# Minibinder replacements against a Sphingobium exoribonuclease-like protein

The target was the 3'-5' exoribonuclease Rv2179c-like domain-containing protein from Sphingobium.

Target sequence, possibly a single domain of the protein: MNDIETLGTGDDALITSIGAVKFNANGIISVFHQGIDPVNAQALGLKLDARTVFWWFDEERADARRALLSLPRHPLAVVLQRYREWYGDESLPTWGNGASFDNVLMRSAFRAAGHEMPWDFRFDRCYRTMKSLPGAPRMERSGVHHDALDDARSQALHLIDIAKHLGVPL

Starting minibinder: RRDDDDDEDDEIAQGLVQYMMFLWAMRDSGEDLDEEEWERRLDELDRFLDRVRKSSPAAAARLVRLLLELLAER

A model of the two together, with the target as the first chain:
């Protein structure tokens, strides 16, 4: 499960952090959480936009803003190499909320850094679709949603519950 | 002269940040802007941001640094 923070919209949006979890039916196996230097990411061709920047300025985002700014930042290529090493050598079902956002942004970021994607596009999965299914249980609020890792963890735990309730394998 | 180039990049970055903060202040104050006008101003601003990114990488870098500083102050 990937969760991406940005300073932009669109498929080439400037990403500022990556939160991700590996999980199975029994729970969370491992986590990834890295911040990205937005000056470096922009230099590689990723774009900020005004609406997303203003979203971060909103007073309601104060906690999320502090969490983002406290996260150590590294060059995009360094973060993506660490992600690929954490991800492993084989394609896994790779979830985004939705896949047309998080997984597209990851693809654009890997391309901008000159790195290959760690998964085949046929492994793209959409958490937004799963939570919309009839009879899907509601998400239990069990944590503080301040950063990309907290969001990725909560979404993965909810997806495990959805899969169990619907009787489908992960 | 390199000092003249640095001053120009500073002026570009500061000017864009000031304009962005002006637009933010207008919306935050609850001034009556219709959604079409707001969207048009955001689209125009995005075109300027993209132009600076392509034509003046140093100014674009300074802009991002200034935005991060302003975010940290909130």
């Amino acid at each position: 499960m990937n969760d991406i923070e940005t300073l932009g919209t669109g498929d080439d949006a400037l990403i500022t952090s990556i939160g991700a979890v590996k999980f199975n039916a029994n729970g969370i196996i491992s986590v990834f959480h890295q911040g990205i230097d937005p000056v470096n990411a922009q230099a590689l061709g990723l774009k900020l936009d005004a609406r997303t920047v203003f979203w971060w300025f909103d007073e309601e985002r104060a906690d999320a803003r502090r969490a983002l700014l406290s996260l150590p930042r590294h060059p995009l290529a360094v973060v993506l190499q660490r992600y690929r090493e954490w991800y492993g050598d084989e394609s896994l079902p790779t979830w985004g909320n939705g896949a047309s956002f998080d997984n597209v942004l990851m693809r654009s970021a890997f391309r901008a850094a000159g790195h290959e994607m760690p998964w085949d596009f046929r492994f793209d999965r959409c958490y937004r679709t799963m939570k919309s299914l009839p009879g899907a249980p509601r998400m239990e609020r069990s944590g503080v949603h301040h950063d990309a890792l907290d969001d990725a963890r909560s979404q993965a735990l909810h997806l495990i519950d959805i899969a169990k309730h619907l009787g489908v394998p992960l | 002269r390199r000092d003249d180039d640095d001053d120009e990049d500073d002026e570009i970055a500061q000017g864009l940040v000031q304009y962005m903060m002006f637009l933010w202040a207008m919306r935050d104050s609850g001034e009556d802007l219709d959604e079409e006008e707001w969207e048009r101003r955001l689209d125009e601003l995005d075109r300027f941001l993209d132009r600076v990114r392509k034509s003046s990488p140093a100014a674009a870098a300074r802009l991002v640094r200034l935005l991060l500083e302003l975010l940290a102050e909130r």

All structures and outcomes here were computed rather than measured, with each effect judged by comparing predicted interfaces.

## Helices 2 and 3 along the target surface

The first design combined L42→W in binder helix 2 with R65→W in helix 3, and it ranked far lower than the starting binder. L42 had rested against target R51 and F54, and its tryptophan also reached A50. Binder R65 had lain against target V39, whereas W65 met target T16, P38, L68, L69 and R73.

The binder shifted on the target, gaining a salt bridge from its R27 to target D58 but separating its W38 from target F54 and its M21 from F57. The bulky rings may have pushed it out of a better fit, though neither could be singled out. The starting binder remained the current lead.

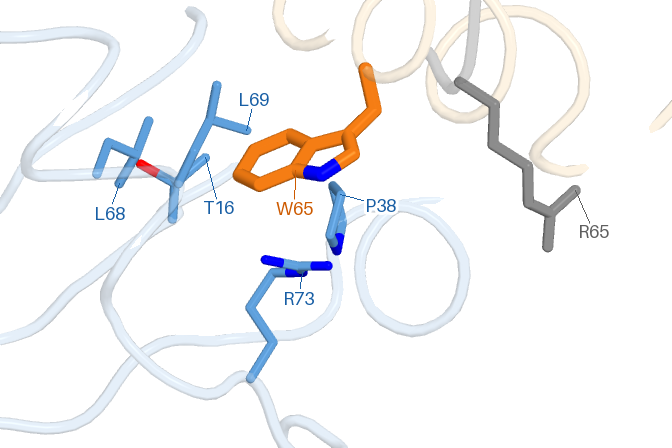
R65→W near target T16, P38, L68, L69 and R73, with the old binder laid onto the new pose, the old side chain in gray, the new in orange and target residues in blue. Only one of the repeated predictions is pictured each time, with dashes for its possible hydrogen bonds; the discussion ignores those that don't recur across predictions.

Next came W38→K in helix 2 and L71→E in helix 3. This design also ranked far lower, and the model could not place it reliably. In the current lead, binder W38 lay against target F54, while L71 nestled against target W56, F57 and R65 and hydrogen-bonded to that arginine through its backbone. Both replacements put a charge where a hydrophobic side chain had covered aromatic rings. Burying charges is costly, which could explain the result, but their separate effects were unknown.

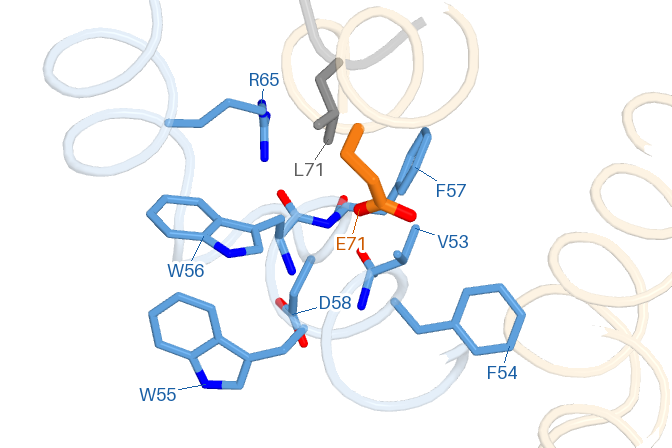
L71→E laid onto the earlier design's pose, near target F54, W56, F57 and R65.

V64→F, alone in helix 3, left the binder ranked far lower than the current lead. The valine had fitted against target P38 and V39, and with phenylalanine no dependable placement emerged. Both side chains are hydrophobic, so the likely problem was shape: a large, rigid ring may not fit where the helix passes close to the target.

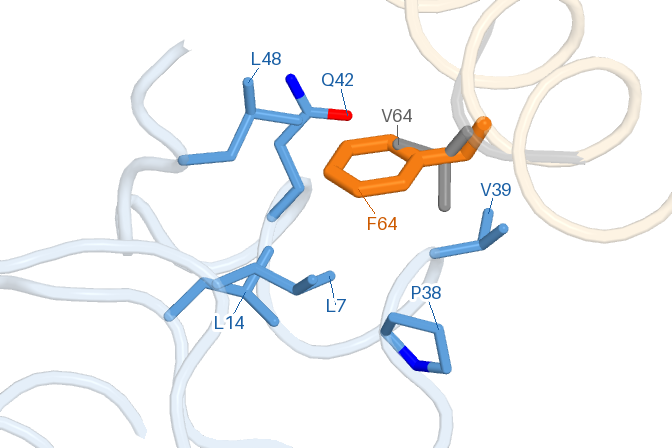
V64→F among target L7, L14, P38, V39, Q42 and L48.

With D28→K in helix 1 and L68→Y in helix 3, the design ranked higher. Binder L68 had touched only target P38, but the tyrosine spread across target L7, P38, L69 and R73. Its ring suits such a mix of nonpolar groups and an arginine. Binder D28 had made no lasting contact, and the lysine just grazed target D58, putting a positive charge near that acid.

Elsewhere, binder L45 reached target F54 and L67 reached F57, while binder L23 loosened from F54 and D50 lost its salt bridge to target K47. The tyrosine made the more visible difference, but either replacement could have contributed. Both were carried forward in what became the current lead.

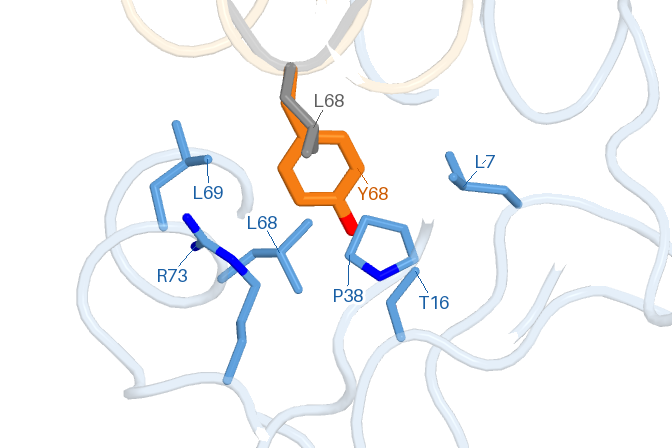
L68→Y with target L7, T16, P38, L68, L69 and R73.

## The target's V53 and its surroundings

The helix 1 replacement M20→I ranked lower than the current lead. Methionine had spanned target V53 and F54, while isoleucine kept only F54, and binder L67 also slipped off target F57. A long, flexible side chain seemed to reach across this hydrophobic patch better than a shorter, branched one.

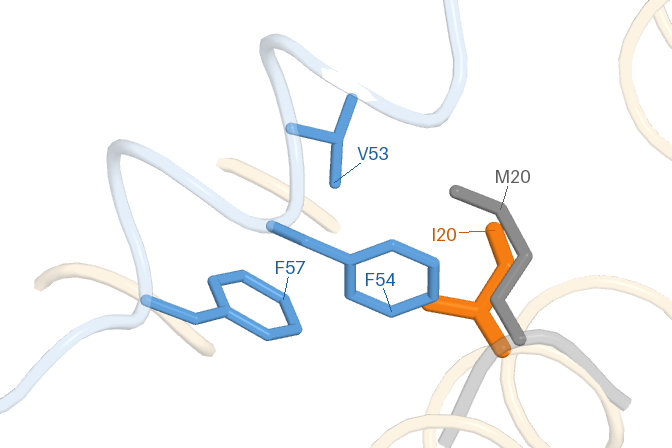
M20→I beside target V53, F54 and F57.

A design carrying V64→R and Y68→L, both in helix 3, ranked far lower. It had no trustworthy predicted arrangement to set against the old contacts of binder V64 with target P38 and V39, or of Y68 with the patch around target L69. The starting binder had docked with leucine at 68, so suspicion fell mainly on the long, charged arginine in a close nonpolar site. Losing the tyrosine may have added to the cost.

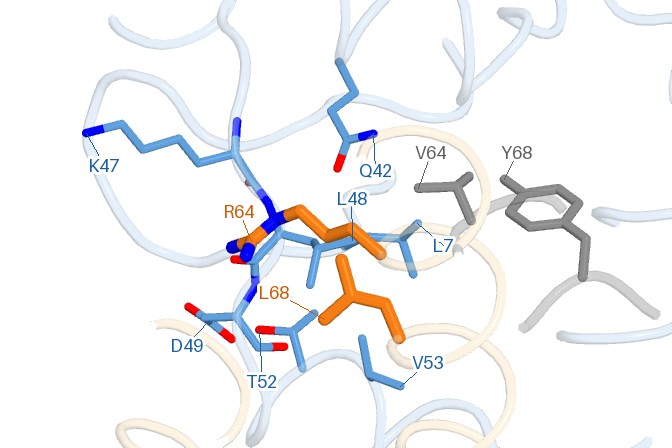
Y68→L and V64→R laid onto the earlier design's pose, with target residues including L7, Q42, K47, L48 and V53.

## The binder's two ends

D3→T, in the N-terminal loop, made no appreciable difference to the ranking and was not kept. Neither residue stayed in contact with the target, so removing this charge probably mattered little. The salt bridge between binder D50 and target K47 reappeared without any evident benefit.

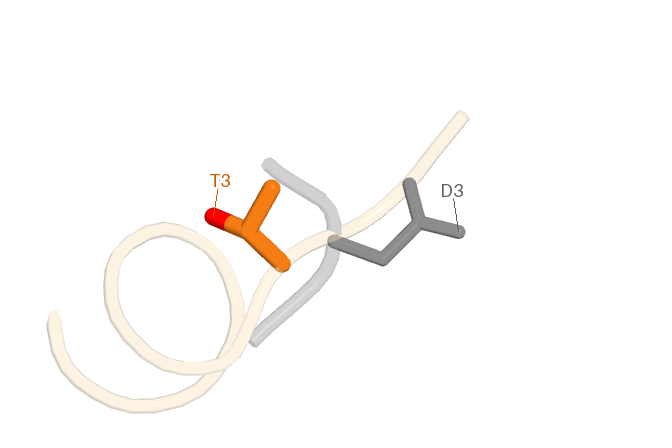
D3→T, with no target residue near enough to be drawn.

At the C-terminus, R74→D ranked about level with the current lead. The arginine had leaned on target F57, while the aspartate formed a salt bridge with target R65. One contact was traded for another, and an ion pair at a flexible, probably exposed chain end may be worth little. R74 was retained.

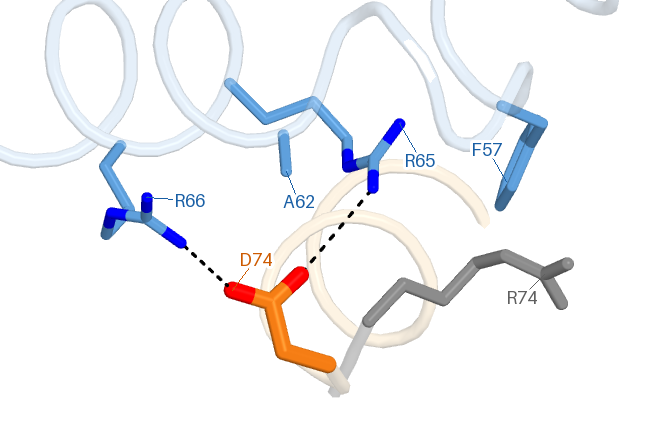
R74→D near target F57, A62, R65 and R66.

## Around the target's K47 and F54

R53→W in helix 2 left the ranking essentially unchanged. The arginine had lain along target Q42 and K47, uncomfortably near the lysine's positive charge. Tryptophan removed that repulsion, kept both contacts, reached target L48 and hydrogen-bonded to the backbone of target L46.

The backbone hydrogen bond to target Q42 also passed from binder A60 to P57, and binder Y68 lost target L7. Such losses may have offset the gains, or this site may simply count for little. The replacement was not adopted.

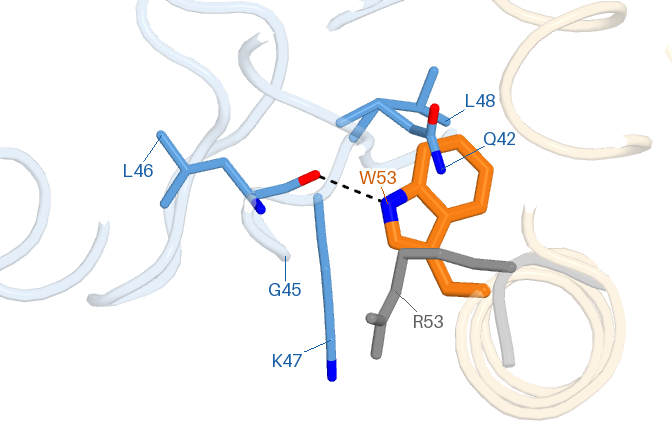
R53→W beside target Q42, G45, L46, K47 and L48.

The design with L23→T in helix 1 ranked higher and took over as the current lead. The leucine had by then only brushed target F54, whereas threonine sat firmly against it. Binder M20 also reached target A50, and binder R74 met target R65. The smaller side chain may have let helix 1 settle closer while still offering a methyl group to the ring, although the contacts did not establish this.

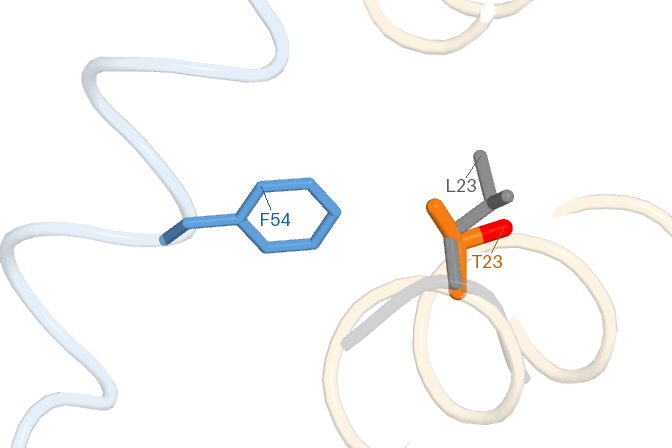
L23→T next to target F54.

Pairing W38→F in helix 2 with R65→W in helix 3 gave a design that ranked lower. Phenylalanine preserved the contact with target F54, though with a smaller ring. W65 hardly reached target V39, which the arginine had lain against, and binder R74 lost target R65. Tryptophan at 65 had now appeared in two lower-ranked designs, but never alone, so the smaller ring at 38 remained a possible cause too.

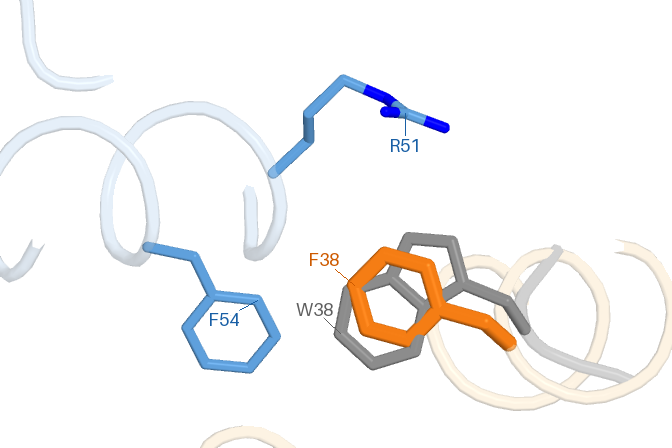
W38→F with target R51 and F54.

## The target's L48 and its neighbours

L49→I in helix 2 ranked much the same as the current lead, which kept its leucine. That leucine touched target L48, D49 and A50, and isoleucine held on to L48 and A50. The nonpolar contacts were apparently the useful ones, and either isomer could supply them.

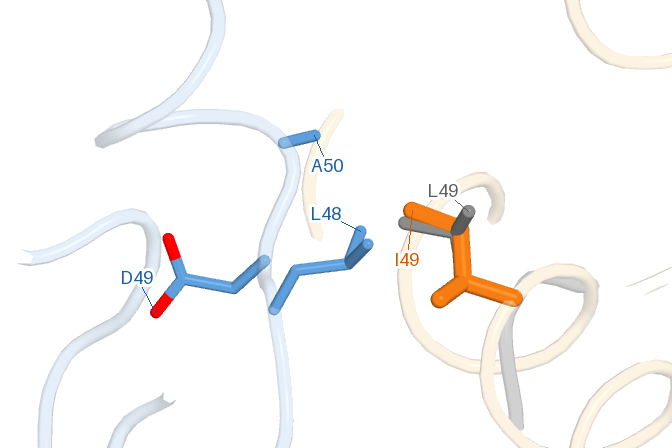
L49→I against target L48, D49 and A50.

The ranking also held steady with V64→I in helix 3, and valine stayed. Isoleucine maintained the contacts with target P38 and V39 and extended to Q42 and L48. Set beside the phenylalanine and arginine designs, this suggested room for one more carbon on a branched aliphatic side chain, but no reward for filling it.

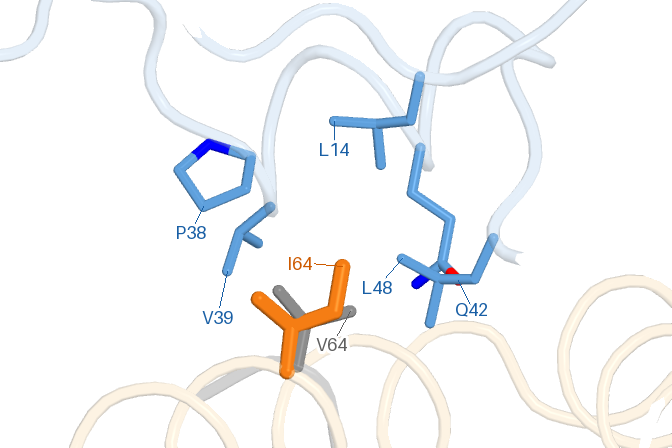
V64→I among target L14, P38, V39, Q42 and L48.

R53→A in helix 2 together with V64→R in helix 3 ranked far lower. The binder adopted a different pose, in which neither new residue had a persistent contact. Position 53 had left target Q42 and K47, and position 64 had left P38 and V39. As in the earlier design with R64, the original arrangement was lost, this time with Y68 still present.

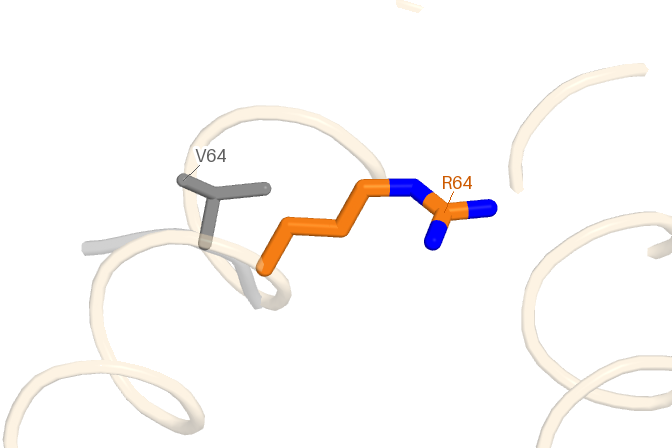
V64→R with the old binder laid onto the new pose and no target residue close enough to be drawn.

Combining D3→T in the N-terminal loop with R53→A in helix 2 produced a design that ranked on a par with the current lead. Position 3 again stayed clear of the target. Alanine at 53 gave up target K47, along with the charge repulsion, and only skimmed Q42. Binder V64 picked up Q42, while M20 lost target A50, L49 lost target L48 and A60 lost its hydrogen bond. These changes had little net effect, and neither replacement was kept.

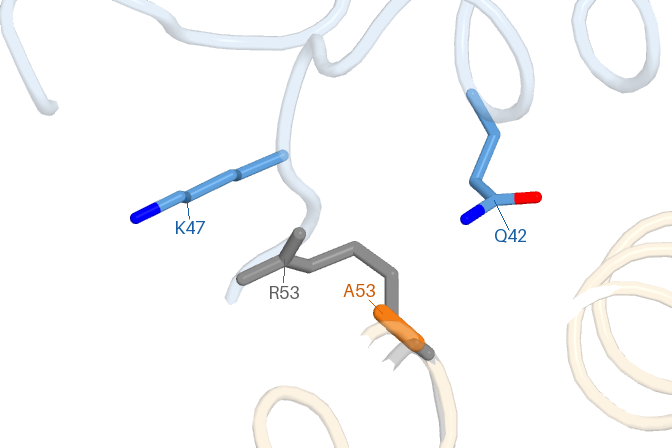
R53→A near target Q42 and K47.

Two helix 2 replacements, L42→G and L49→I, together ranked lower. Binder L42 had covered target A50, R51 and F54, but glycine scarcely met A50 and R51 and lost F54. I49 again touched target L48 and A50. A new salt bridge from binder D43 to target R51 did not make up the difference, and binder D46 came near the like-charged target D49.

Since L49→I alone had been neutral, glycine was the probable cause. It removes a hydrophobic side chain and also tends to destabilize a helix.

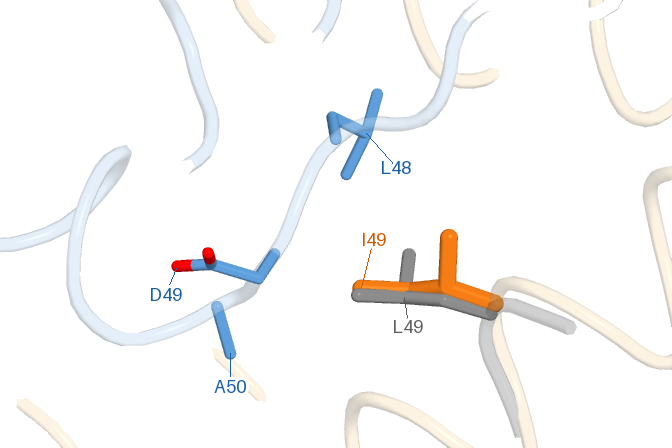
L49→I, from the design also carrying L42→G, beside target L48, D49 and A50.

## The target's Q42

A60→G in helix 3 ranked neither clearly higher nor lower, and alanine was retained. Both residues hydrogen-bonded to target Q42 through the backbone, an interaction that needs no side chain. That probably explained why glycine was tolerated here, unlike at position 42, where the side chain made the contacts.

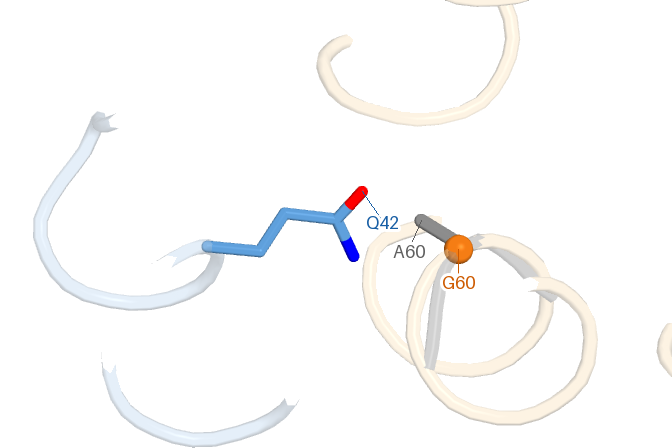
A60→G next to target Q42.

R53→A on its own, in helix 2, ranked about the same as the current lead and was not carried forward. The arginine's contacts with target Q42 and K47 shrank to a faint touch on Q42. Binder V64 gained Q42, while A60 lost its hydrogen bond, L67 lost target F57 and Y68 lost target L7. This tolerance pointed to V64→R as the main cause of the large drop when the two replacements were combined.

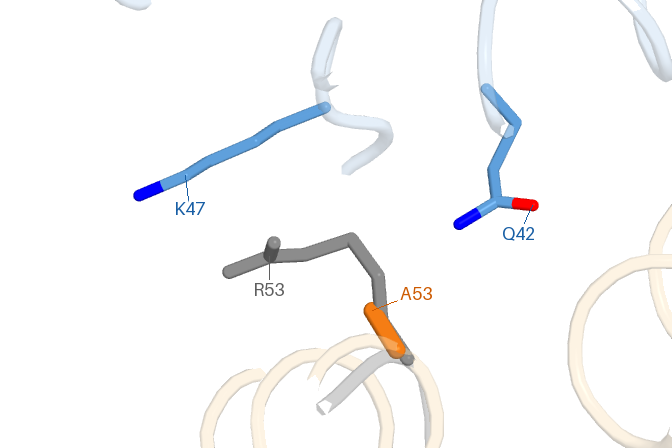
R53→A as a single replacement, with target Q42 and K47.

## What the predictions favor

The best design overall carried L23→T, D28→K and L68→Y. It ranked far higher than the starting binder and had a confidently predicted interface, in which binder K28 formed a salt bridge with target D58.

Final sequence: RRDDDDDEDDEIAQGLVQYMMFTWAMRKSGEDLDEEEWERRLDELDRFLDRVRKSSPAAAARLVRLLYELLAER

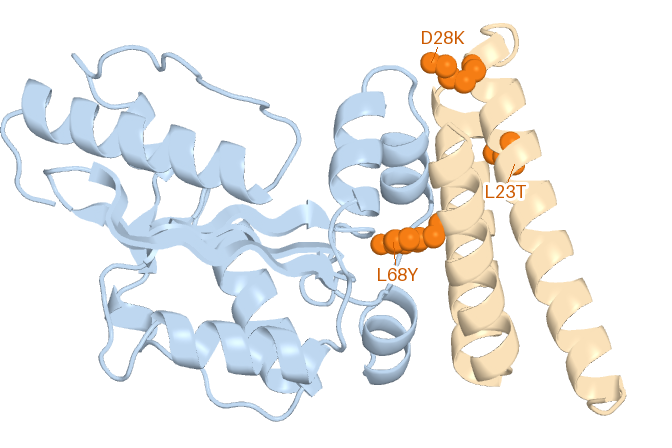
The whole final complex, with the target in pale blue, the binder in pale orange and the side chains that differ from the start as orange spheres.

The predictions favor hydrophobic cover over the target's A50, V53, F54, W56 and F57. Binder M20, W38, L42 and L71 supplied much of it, supported by M21, W24, L45, L67 and L70, which were never varied. Methionine was preferred to isoleucine at binder position 20, and threonine to leucine at 23. Leucine or isoleucine served equally at 49.

Against target P38 and V39, the predictions favor a compact, branched aliphatic residue at binder position 64, either valine or isoleucine. The broader patch formed by target L7, P38, L69 and R73 accommodated tyrosine at 68, and lysine at 28 complemented target D58, though these two were only shown to help as a pair. Binder positions 3, 53, 60 and 74 tolerated the replacements tried, and extra contacts or a new salt bridge there brought no predicted gain.

The clearest things to avoid are a large ring or arginine at binder position 64 and glycine at 42. Designs with charges at both 38 and 71, or with tryptophan at 65 alongside W42 or F38, also ranked lower, although the individual contributions were not resolved.